Q: The target is a ribbon-helix-helix protein of the CopG family, with this sequence: METEKITVRLPIHQIQAIDTFISLGEFASRSEAIRRAIAMLLDDLTEKMYEKMDAMRRLQELQAMAHELEKLRKK

The starting minibinder is: SSSIAVARLPGGLVLVLVFRDEPDSDFVTVTAYFGPEEDEDELLALAAADDDADADADADDDDDDPRKRFIRALIRAAVNLLANSPLFS

In silico complex, binder last:
């Protein structure tokens, strides 16, 4: 089993905005907010990658990402 | 202080995010542990034991791993979306 570790620095005002939305009840937690945003972005990215990729290789990459997305949407 | 967020990705993958808030900084350092969802407990344990003081995260984005680059970009885009669109649903 292979785990990956990555680190990213984000402007504090973005994190403060998210925390403000949580305190206002827009999201229940940072986890909920991030999960919803990632799901939206992955849906949009998959669609845009399909539109941009005309080669068989691009289609294979999109299907791999869509396979991951379908498992998330699967009951 | 720090906090942990869990995001489940398509394909049975889990992303565990550690937000390290530093009051004297203009940045929040986010460390992401990424792997299969059946290993979520291991990823959470790694996140809980994380004492990595390396704050130079952007210097590590050139290791030629497209999956790491994708996840990093995904995290940046997700946070930006949330910060700019309180009603993005």
């Amino acid at each position: 089993m292979e785990t990956e570790k990555i680190t990213v620095r984000l402007p504090i005002h973005q994190i403060q905005a998210i925390d403000t939305f949580i305190s206002l009840g827009e999201f229940a937690s940072r986890s909920e907010a991030i999960r919803r945003a990632i799901a939206m972005l992955l849906d949009d990215l998959t669609e845009k990658m399909y539109e941009k990729m005309d080669a068989m290789r691009r289609l294979q990459e999109l299907q791999a990402m869509a396979h991951e997305l379908e498992k998330l949407r699967k009951k | 202080s720090s906090s942990i967020a869990v995001a489940r990705l398509p394909g049975g993958l889990v992303l565990v995010l550690v937000f390290r808030d530093e009051p004297d900084s203009d940045f929040v350092t986010v460390t992401a542990y990424f792997g299969p969802e059946e290993d979520e407990d291991e990823l959470l344990a790694l996140a809980a034991a994380d004492d990595d003081a390396d704050a130079d995260a952007d210097a590590d984005d050139d290791d030629d791993d497209p999956r790491k680059r994708f996840i990093r970009a995904l995290i940046r885009a997700a946070v930006n979306l949330l910060a700019n669109s309180p009603l993005f649903s």

A: Nothing here is measured; every structure and outcome is a computer prediction.

Q: Evaluate the first round's replacements in the binder, F to L at position 34 and N to H at position 84.

A: Predicted affinity increases, and this design becomes the incumbent. On the third strand, L34 keeps the backbone hydrogen bond to target E4 but loses the ring's packing there. On the second helix, H84 grazes target Q14, where asparagine had no lasting contact. Neither change clearly explains the gain.

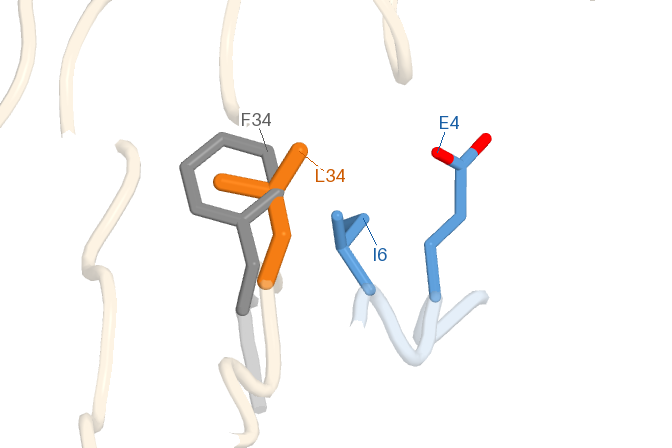
F to L at position 34 near E4 and I6, with the old side chain gray, the new one orange and target residues blue. Dashes in these pictures mark polar contacts in a single prediction; a bond that most other predictions lack is treated as absent in the text.

Q: What happens to binding with L to A at position 34 and A to Q at position 78?

A: It likely falls sharply, so the incumbent stays. L34 pairs with the target's strand, and A78 rests against target A37, but the variant cannot be placed reliably. Glutamine may crowd a snug helix contact, though either replacement could be responsible.

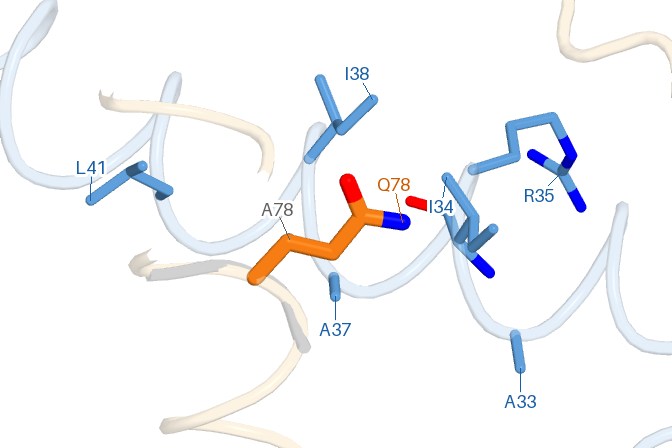
A to Q at position 78, with target A33, I34, A37 and I38.

Q: Are A to R at position 7 and L to H at position 17 tolerated?

A: No, a large affinity loss is predicted. These strand residues originally touch target I38 and I34, respectively. No trustworthy complex emerges afterward, perhaps because larger or more polar groups suit that hydrophobic surface poorly.

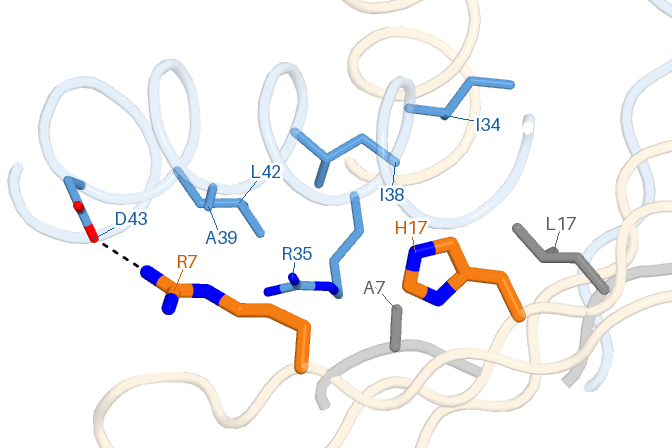
A to R at position 7 and L to H at position 17, near target I34 and I38.

Q: Evaluate A to L at position 59 with L to I at position 82.

A: Modelled affinity increases, and both are carried forward. Loop position 59 has no persistent target contact either way. On the second helix, I82 meets target I18, F27, A33, I34 and A37, just as leucine does. Its branching may fit that pocket better, but the pair shares the credit.

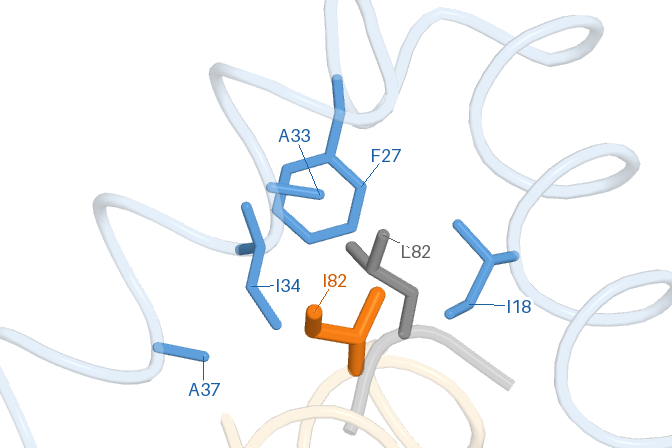
L to I at position 82, among target I18, F27, A33, I34 and A37.

Q: What happens to binding with S to R at position 85?

A: It likely goes down, and the replacement is dropped. Serine in this loop touches target F21. Arginine also reaches target F27 and forms a salt bridge with E26, but approaches the target's positive R36, while binder F88 loses target M40. Those costs may outweigh the bridge.

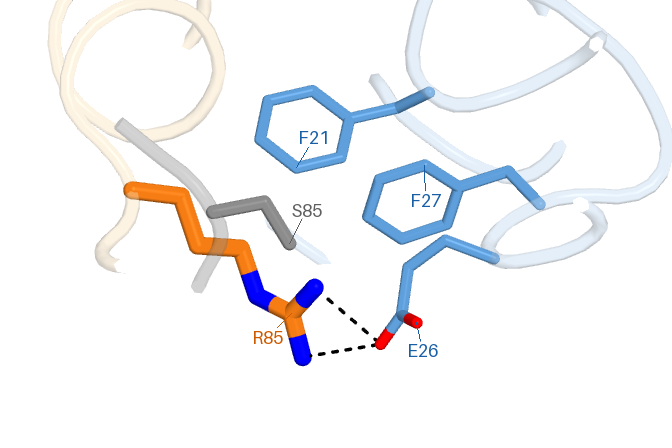
S to R at position 85, with target F21, E26 and F27.

Q: Is F to Y at position 88 tolerated?

A: No, predicted affinity drops steeply. The ring in the binder's tail leaves target M40 for F21, suggesting that the added hydroxyl is unwelcome at the original site.

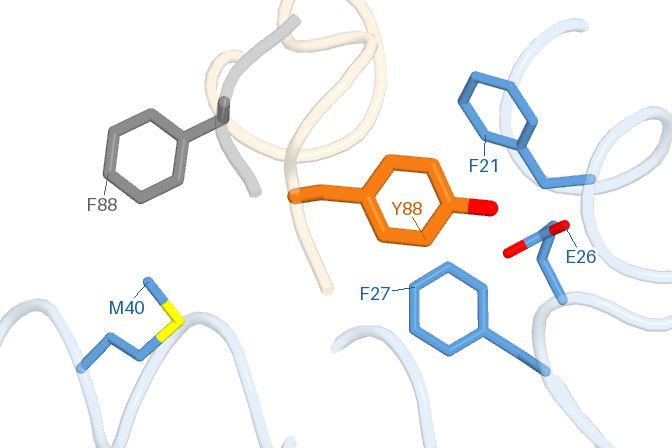
F to Y at position 88, with target F21 and M40.

Q: Evaluate A to Q at position 83.

A: There is no discernible effect on computed affinity, so alanine stays. It touches target Q14 from the second helix. Glutamine adds contact with target A17 and hydrogen bonds to H13 and Q14, which may merely replace bonds to water.

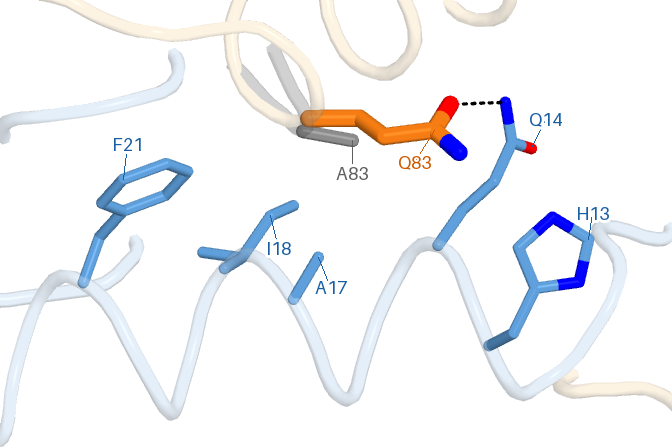
A to Q at position 83, with target H13, Q14 and A17.

Q: What happens to binding with S to D at position 3?

A: It likely goes up, giving a new incumbent. Serine in this loop hydrogen bonds to target R30. Aspartate bonds to the backbone of target R30 and S31, and to the S31 side chain. These residues begin a helix, where free backbone NH groups plausibly welcome a negative charge. Binder L9 also gains contact with target L42.

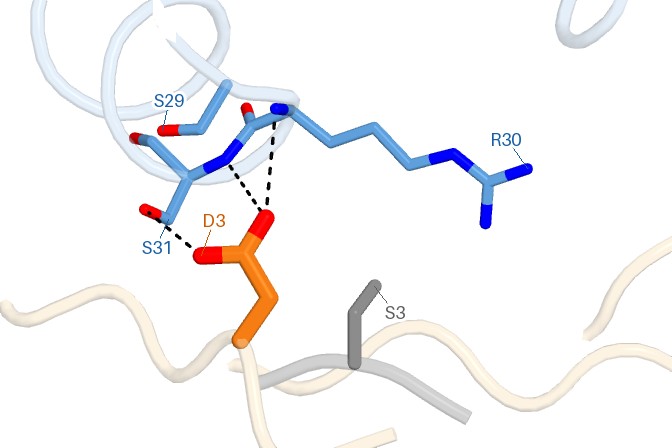
S to D at position 3, with target S29, R30 and S31.

Q: Is K to L at position 68 tolerated?

A: No, affinity is predicted to fall, so lysine remains. Both side chains reach from the second helix to target E4 and I6. Lysine's charge may better suit the acidic E4, even without a steady salt bridge.

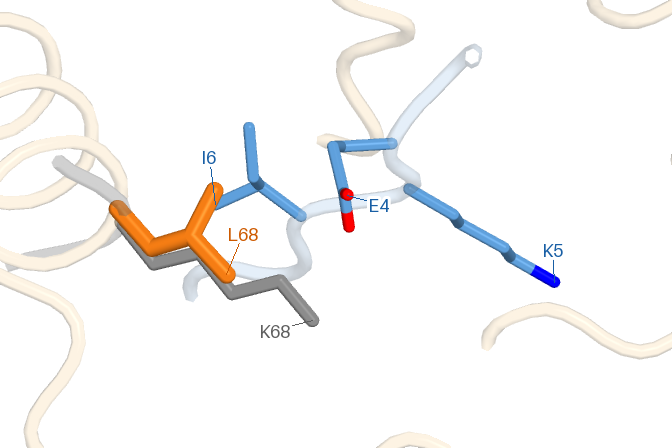
K to L at position 68, with target E4, K5 and I6.

Q: Evaluate I to L at position 82 with A to L at position 83.

A: Predicted affinity decreases, and neither is kept. L82 loses target I34, while L83 reaches only target Q14, as alanine does. Binder V79 also loses target L10. The helix may sit less well, but the two effects cannot be separated.

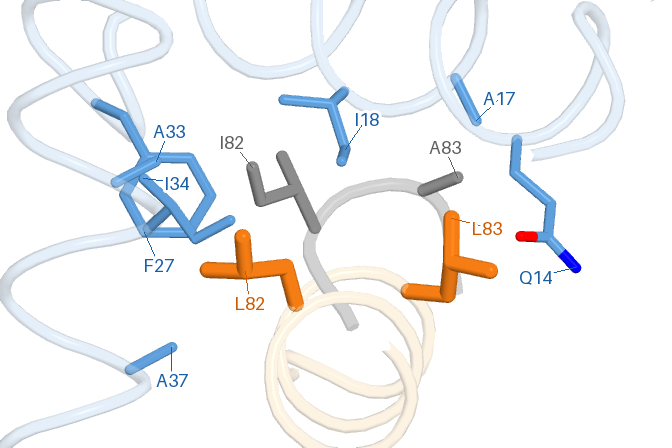
I to L at position 82 and A to L at position 83, near target Q14, I18 and I34.

Q: What happens to binding with L to V at position 59?

A: It likely stays put, and the incumbent keeps leucine. Neither residue holds a target contact, consistent with a permissive loop position.

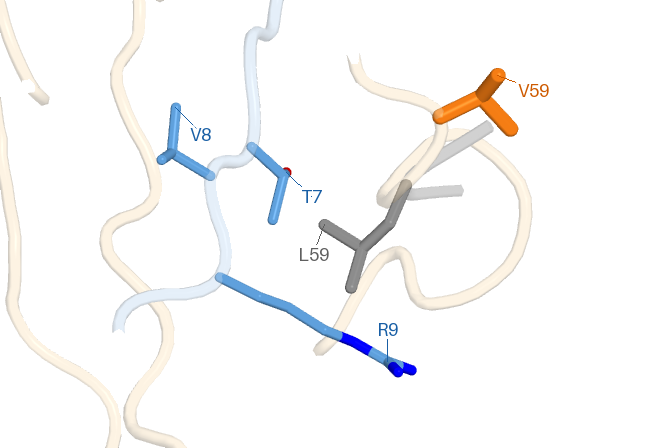
L to V at position 59, with target T7, V8 and R9.

Q: Is F to L at position 19 tolerated?

A: No, much of the modelled affinity is lost. From the second strand, phenylalanine spans target I15, R30 and I34. Leucine keeps R30 and I34 but trades I15 for S31, probably leaving a hydrophobic hollow underfilled.

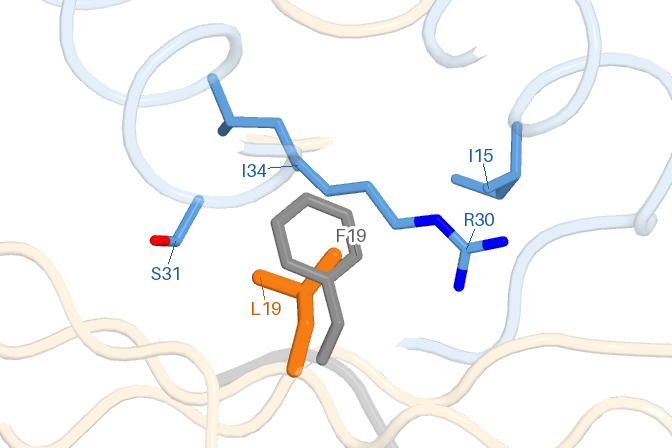
F to L at position 19, with target I15, R30, S31 and I34.

Q: Evaluate A to S at position 7.

A: Computed affinity decreases, so alanine stays. Serine still touches target I38, but puts a hydroxyl against hydrocarbon, a likely penalty. Binder L9 and L17 also lose target L42 and I38, respectively.

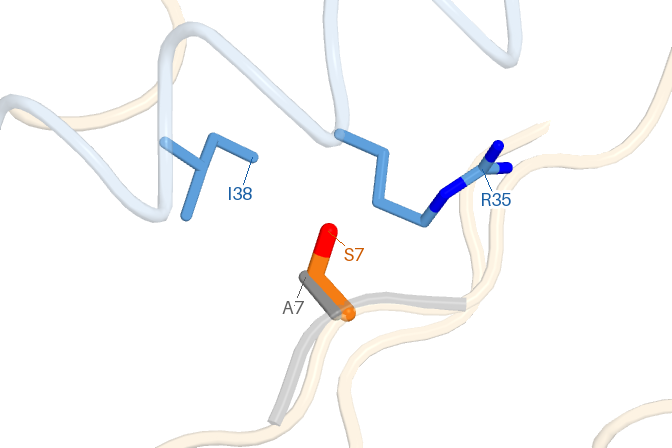
A to S at position 7, with target R35 and I38.

Q: What happens to binding with L to E at position 9 and L to S at position 34?

A: It likely plummets, and both are discarded. On the first strand, glutamate only brushes target L42, which leucine lies against. S34 keeps the backbone bond to target E4, though serine favors strands less. Either replacement could contribute.

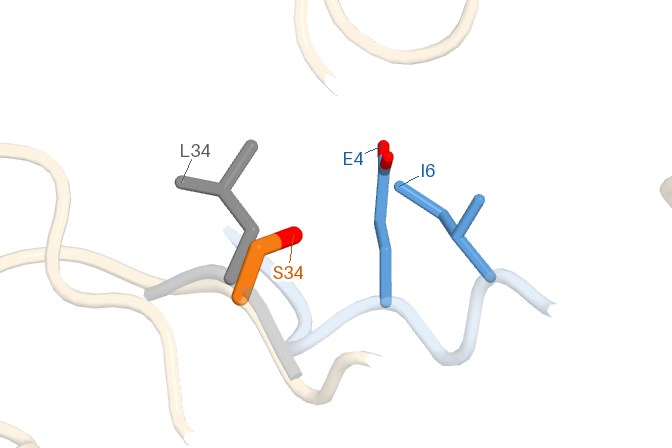
L to S at position 34, with target E4 and I6.

Q: Are F to L at position 70 and R to F at position 76 tolerated?

A: No, the predicted loss is large. Both sit on the second helix. L70 loses the ring's contact with target L45. F76 keeps target V8 and adds L10, but cannot make arginine's hydrogen bond to the target's R9 backbone. Both losses may matter.

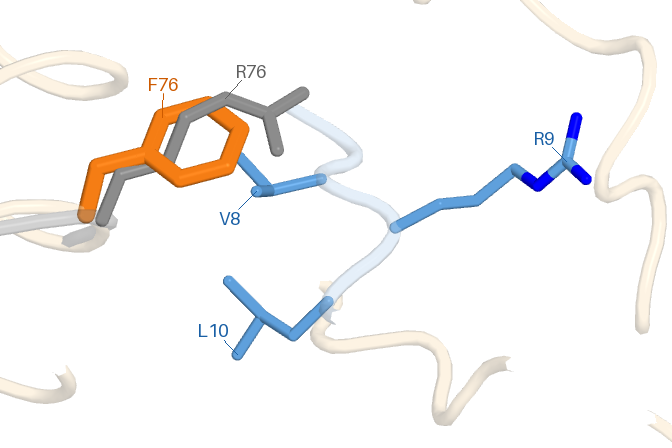
R to F at position 76, with target V8, R9 and L10.

Q: Evaluate A to P at position 32 with I to L at position 82.

A: Modelled affinity decreases greatly, and the incumbent stands. Proline touches target I6 but, lacking a backbone NH, loses alanine's strand pairing with it. L82 keeps isoleucine's partners. Broken pairing is the likelier cause, though it is not tested alone.

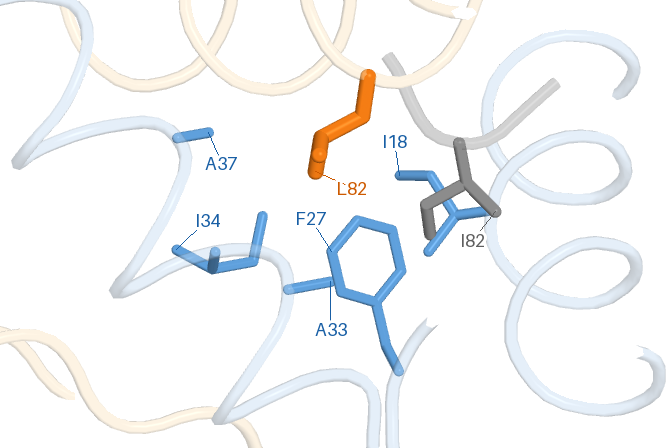
I to L at position 82, among target I18, F27, A33, I34 and A37.

Q: Which design is best overall?

A: The incumbent from round eight, predicted to bind far better than the start. It carries D3, L34, L59, I82 and H84: SSDIAVARLPGGLVLVLVFRDEPDSDFVTVTAYLGPEEDEDELLALAAADDDADADADLDDDDDDPRKRFIRALIRAAVNLIAHSPLFS

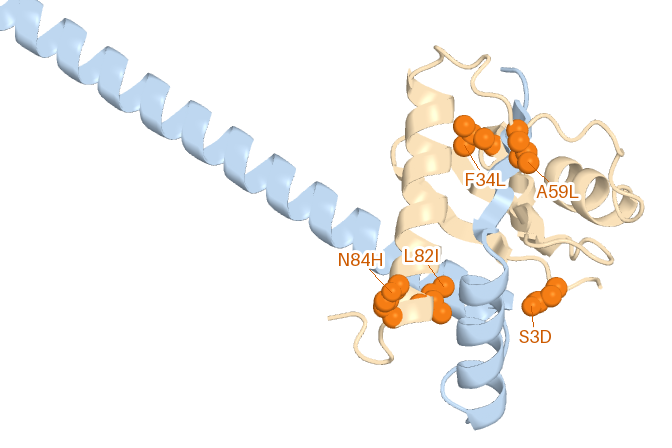
The final complex, target pale blue and binder pale orange, with side chains that differ from the start as orange spheres.

Q: What does this target want from a binder?

A: The predictions favor a strand whose residues 28, 30, 32 and 34 pair with the backbone of target L10, V8, I6 and E4. Against the target's helices, they favor hydrophobic side chains of the right size: alanine at binder position 7, phenylalanine at 19 and 88, and, on evidence from paired replacements, leucine at 9 and 17, phenylalanine at 70, alanine at 78 and isoleucine at 82.

They also favor aspartate at binder position 3, beside the start of a target helix, lysine at 68 and probably arginine at 76. They disfavor proline in the pairing strand, polar groups on the hydrophobic face and arginine at 85. Extra hydrogen bonds or salt bridges alone do not guarantee a predicted gain.